# A minibinder for a restriction endonuclease-like domain

The binder covers a surface of helices and loops where aromatic and aliphatic side chains lie among charged ones, mostly lysines and arginines. This surface belongs to a restriction endonuclease type II-like domain-containing protein from Thermoactinomycetaceae.

Target: MAKFIVQFRRDRDYLIWIGMYLKQLFQTKRFPDWQRIKCSRSPIQIRLYDALKREGYRVKAEYETCGYQVDLVIKKYRLAIECDGAAFHSSPEQKKRDRKKTAVLSKHGWKVMRFKGWQINKQVEKCVERINEYTSIHRKRWWQK

Starting 77-residue minibinder: GPVDPELAAEFERAVEEDPLEALDDLNYYYERAQAALDRGEEPPPRDRAGAYVYSRLLSRFLRSLGIEVPPDFGPVQ

All structures and binding outcomes here are computed rather than measured. Each round compares a variant with the baseline, the best design so far.

## Round 1

How is predicted binding affected by D38L?

Result: Negatively. Asp38, on binder helix 2, forms a salt bridge with target Arg30. The variant has no reliable pose, but leucine cannot pair with a charge, which probably explains the loss. The baseline stays.

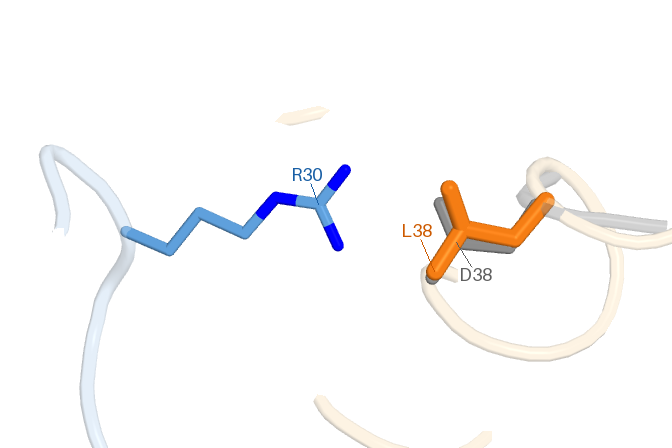
D38L is overlaid on the baseline pose near target Arg30, with the old side chain gray, the new orange and target residues blue. Throughout, dashed lines are the polar contacts of just the one model drawn; the text follows the consensus of the predictions, so the two can differ.

## Round 2

Up, down or flat: where do N27H, Y30A and Q34M send predicted binding?

Result: Down. On binder helix 2, Asn27 and Tyr30 hydrogen-bond to the target backbone at Pro32 and Phe31 respectively, while Gln34 rests against target Arg30. Changing all three may loosen the grip on this loop, though the variant's placement is uncertain. None is kept.

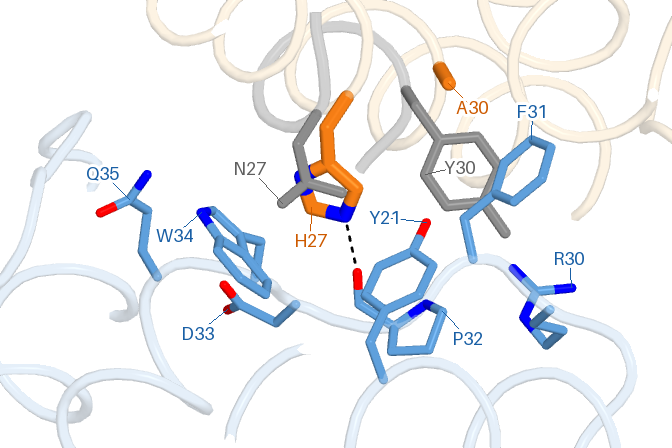
N27H and Y30A are shown with target Tyr21 and Arg30 through Gln35.

## Round 3

Briefly: L62F and predicted binding?

Result: No real effect. Leu62, on binder helix 3, touches target Leu25. Phenylalanine also reaches target Tyr21, Leu22 and Phe31, but binder Leu58 loses Tyr21, so the changes may cancel. Leucine stays.

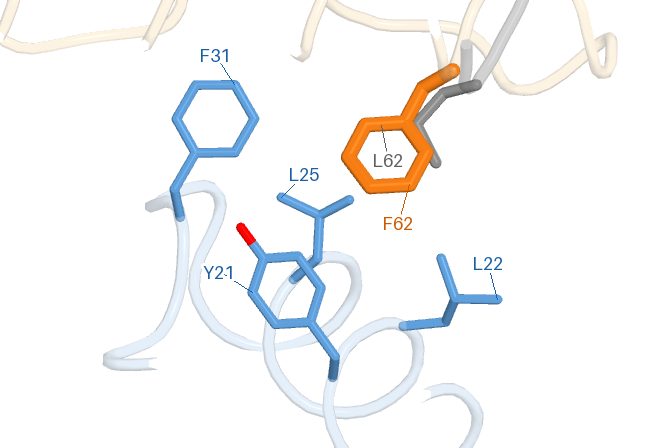
L62F is shown with target Tyr21, Leu22, Leu25 and Phe31.

## Round 4

How is modelled binding affected by L23F?

Result: Positively. Leu23, on binder helix 2, has no consistent partner, whereas phenylalanine meets target Trp34. Burying one aromatic ring against another plausibly outweighs the lost contact between binder Ile67 and target Leu22. L23F joins the baseline.

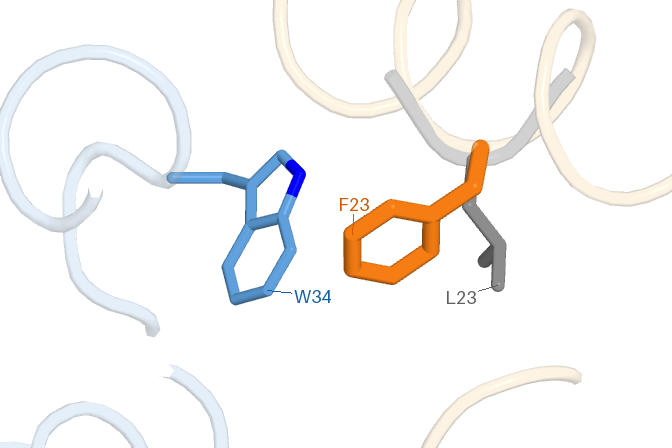
L23F is shown with target Trp34.

## Round 5

Up, down or flat: how does predicted binding move with E21S, Y28E and Y54V?

Result: Far down. In the baseline, binder Glu21 pairs with target Lys60 and Lys75, Tyr28 lies against target Arg58, and Tyr54 engages target Tyr21 and Phe31. Removing an acid and both rings may strip too much from helices 2 and 3. The variant cannot be placed reliably and is dropped.

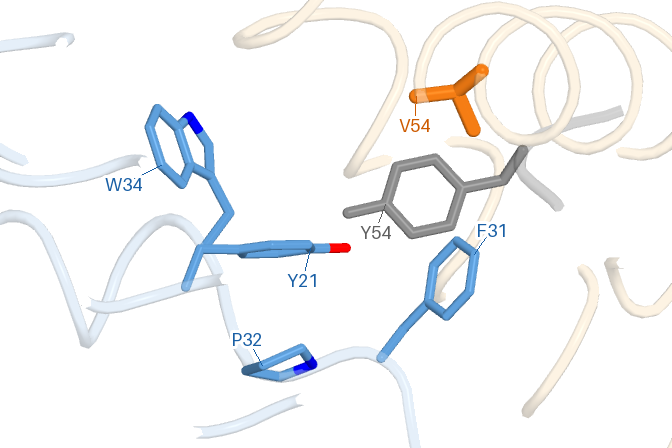
Y54V is shown with target Tyr21, Phe31, Pro32 and Trp34.

## Round 6

Briefly: F23Q, D24R, E31D and expected binding?

Result: They impair it severely. Binder Phe23 and Asp24 both engage target Trp34, Asp24 also hydrogen-bonds to target Gln35, and Glu31 pairs with target Lys53. Ring loss, charge reversal or the shorter acid could each hurt, and no dependable pose emerges. The baseline stands.

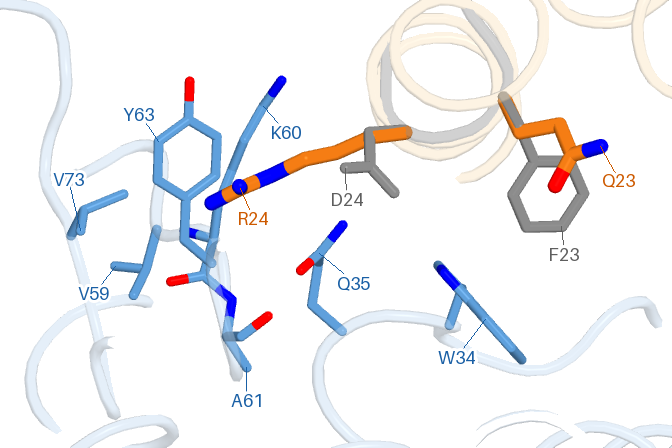
D24R and F23Q are overlaid on the baseline pose, with target residues including Trp34, Gln35 and Lys60.

## Round 7

How is computed binding affected by F23P, D24N and D38I?

Result: Very negatively. The binder gives up its ring against target Trp34, its charge beside target Gln35 and its salt bridge to target Arg30. Proline may also distort helix 2. The pose is unresolved, the blame cannot be divided, and none is kept.

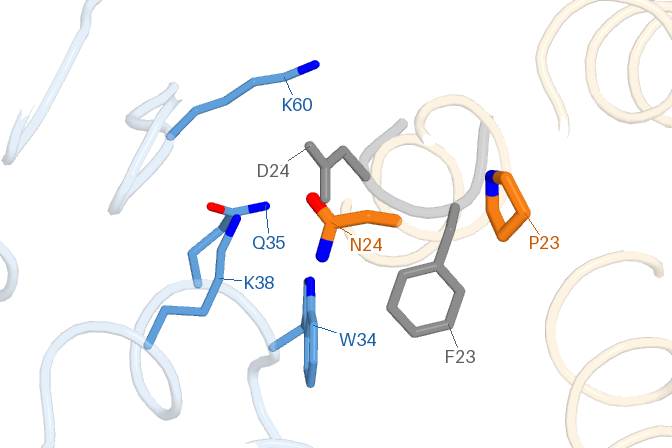
D24N and F23P are overlaid on the baseline pose, with target Trp34, Gln35, Lys38 and Lys60.

## Round 8

Up, down or flat: what does Q34L do to predicted binding?

Result: Sharply down. Binder Gln34 lies against target Arg30. Leucine is similar in size but cannot hydrogen-bond, so this site may need a polar amide; without a trustworthy pose, that remains an inference. Glutamine stays.

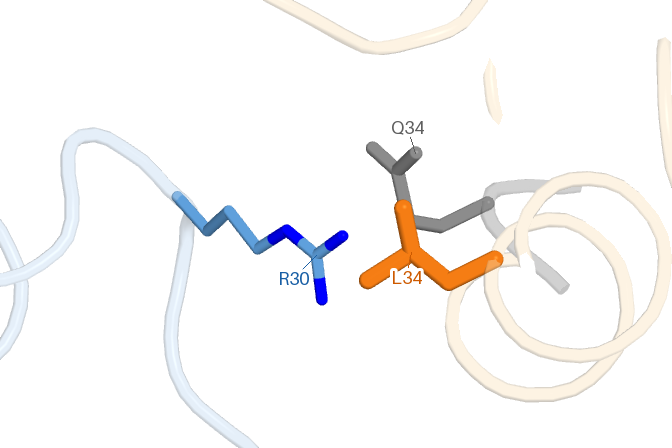
Q34L is shown with target Arg30.

## Round 9

Briefly: Q34K, S55F, P75V and modelled binding?

Result: They impair it greatly. Lysine brings positive charge toward target Arg30. Binder Ser55, on helix 3, contacts target Phe31, which Pro75 in the binder's tail only grazes. Repulsion or crowding is plausible, but the variant finds no convincing placement and is set aside.

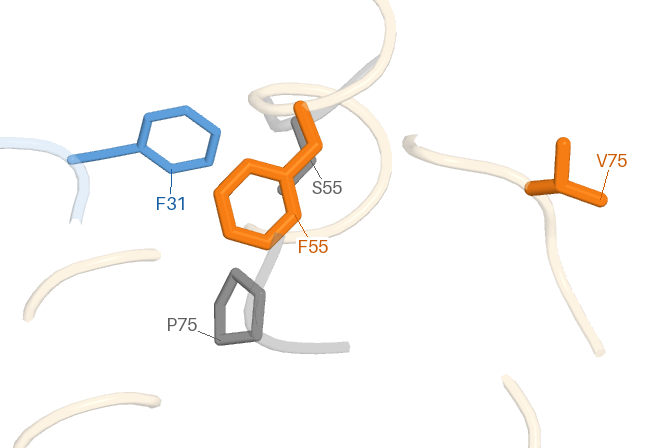
S55F and P75V are overlaid on the baseline pose beside target Phe31.

## Round 10

How is predicted binding affected by D24N, Y28D and F73I?

Result: Very negatively. Binder Asp24 hydrogen-bonds to target Trp34 and Gln35, Tyr28 meets target Arg58, and Phe73 covers target Leu25 and Phe31. Altered hydrogen bonding or reduced packing could be responsible, though the new pose is uncertain. The baseline holds.

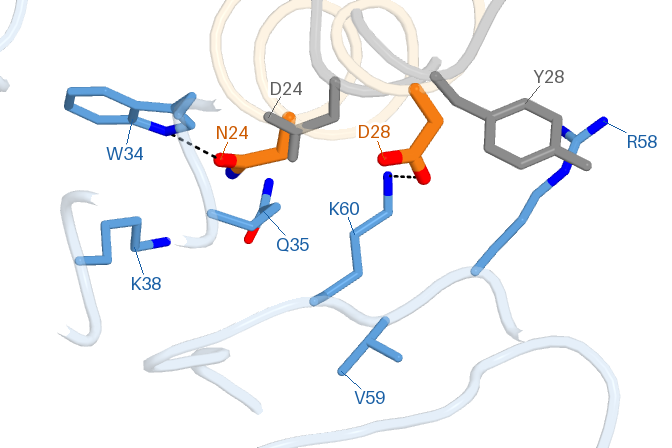
D24N and Y28D are shown with target residues including Trp34, Gln35 and Arg58.

## Round 11

Up, down or flat: where does E31L send predicted binding?

Result: Far up. Glu31, on binder helix 2, forms a salt bridge with target Lys53 but sits close to the negative target Asp33. Leucine keeps the packing against Asp33 without the charge. Relief from repulsion apparently outweighs losing that bridge and another between binder Asp25 and target Lys60. E31L joins the baseline.

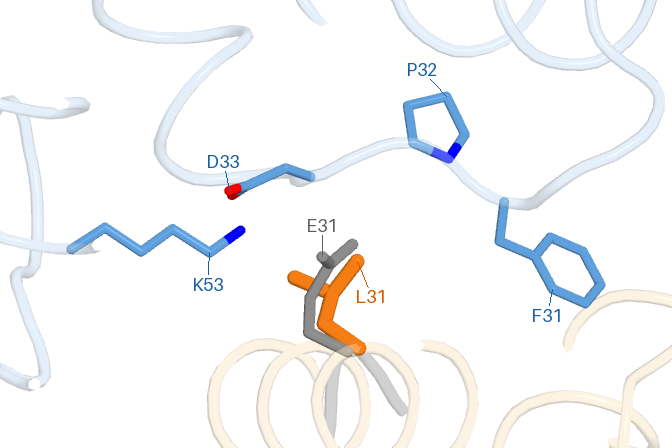
E31L is shown with target Phe31, Pro32, Asp33 and Lys53.

## Round 12

Briefly: Y54L and computed binding?

Result: Essentially no effect. On binder helix 3, leucine preserves contact with target Phe31 but loses the hydrogen bond to target Tyr21. Binder Asn27 now bonds to Tyr21 and binder Leu58 leans against it, perhaps compensating. The baseline is unchanged.

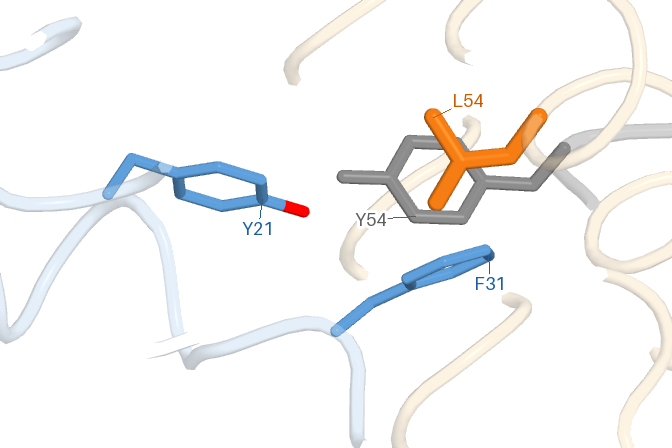
Y54L is shown with target Tyr21 and Phe31.

## Round 13

How is expected binding affected by V69L?

Result: It isn't, really. Binder loop residue Val69 has no regular target partner. Leucine reaches target Phe31, and binder Phe73 gains target Arg30. These added contacts do not explain the level outcome. Valine stays.

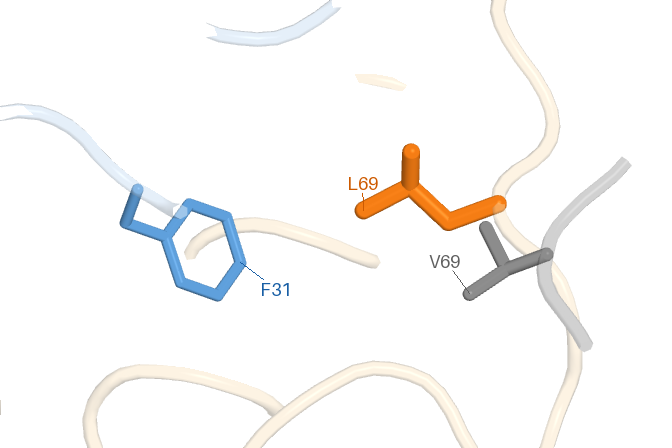
V69L is shown with target Phe31.

## Round 14

Up, down or flat: how does modelled binding move with E21S, Y28F and I67T?

Result: Down. Binder Phe28 and Thr67 retain their predecessors' contacts with target Arg58 and Phe26, but Ser21 loses the salt bridges to target Lys60 and Lys75. That makes E21S the likeliest cause, although it is not tested alone. None carries forward.

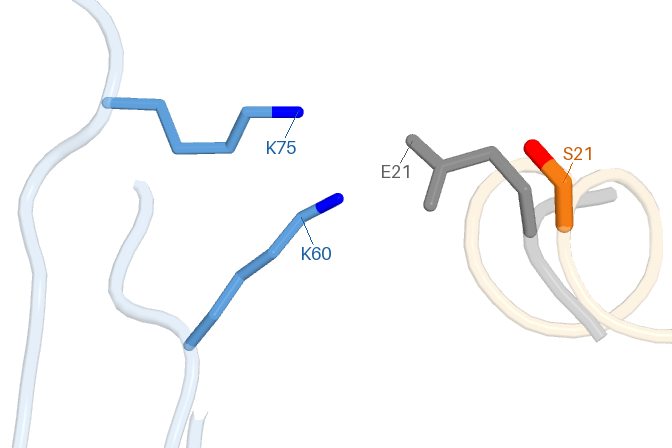
E21S is shown with target Lys60 and Lys75.

## Round 15

Briefly: I67M and predicted binding?

Result: No appreciable effect. Either side chain in this binder loop meets target Phe26. Binder helix 3 gains packing while binder Phe73 loses target Leu25 and Lys29, possibly an even trade. Isoleucine stays.

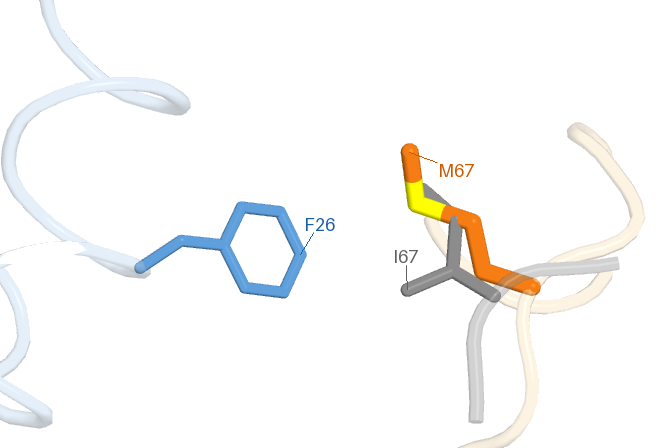
I67M is shown with target Phe26.

## Round 16

How is computed binding affected by Y30G, Y54L and F73L?

Result: Positively. All three original rings touch target Phe31. Now binder Gly30 only brushes it, losing the hydrogen bond to its backbone; Leu54 retains contact; and Leu73 keeps only target Leu25.

The binder shifts, bringing its Glu16 and Glu17 backbones and Pro19 against target Lys3. Smaller side chains may permit a better seating, but no single substitution earns the credit. All three join the baseline.

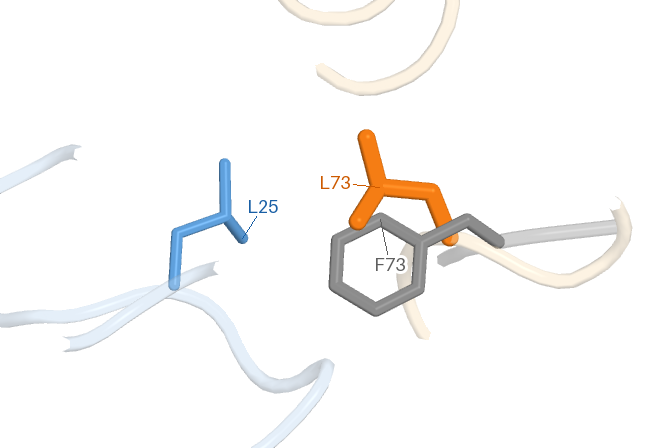
F73L is shown with target Leu25, the old binder overlaid on the new pose.

## Round 17

Up, down or flat: what does P19V do to predicted binding?

Result: Flat. Pro19, on binder helix 2, touches target Lys3 and Phe4. Valine loses both, and the binder's backbone hydrogen bonds to Lys3 disappear, suggesting these contacts contribute little. Proline stays.

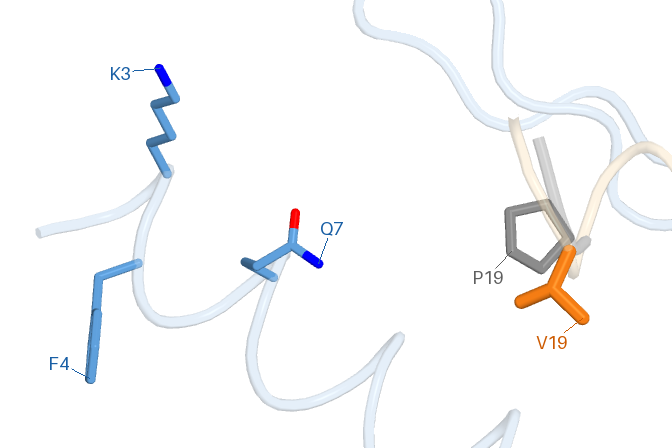
P19V is shown with target Lys3, Phe4 and Gln7.

## What this target wants

The best design overall carries L23F, Y30G, E31L, Y54L and F73L. Its modelled interface is confident, and it is predicted to bind far better than the start.

Final sequence: GPVDPELAAEFERAVEEDPLEAFDDLNYYGLRAQAALDRGEEPPPRDRAGAYVLSRLLSRFLRSLGIEVPPDLGPVQ

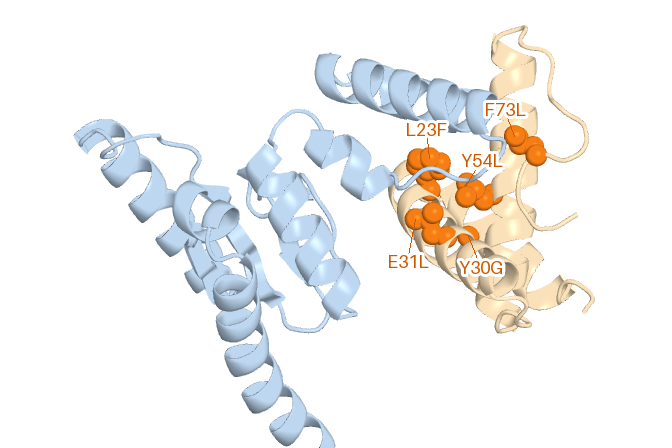
The final complex shows the target in pale blue and the binder in pale orange, with side chains that differ from the start as orange spheres.

On binder helix 2, the predictions favor an aromatic ring at 23 against target Trp34 and an uncharged, hydrophobic residue at 31 beside target Asp33. They also favor keeping glutamine at 34 and an acid at 38, both facing target Arg30. Combined substitutions suggest, less firmly, keeping Glu21 for target Lys60 and Lys75, and Asp24 for target Gln35.

Helix 3 and the tail supply hydrophobic cover: binder Leu54, Leu58, Phe61, Leu62 and Leu73 spread over the patch around target Tyr21, Leu22, Leu25 and Phe31. Smaller residues at 30, 54 and 73 are favored as a set, while extra bulk at 62 or 69 brings no predicted gain.

The predictions favor avoiding an acid beside target Asp33, even one that makes a salt bridge, and avoiding hydrophobic replacements for the polar partners of target Arg30.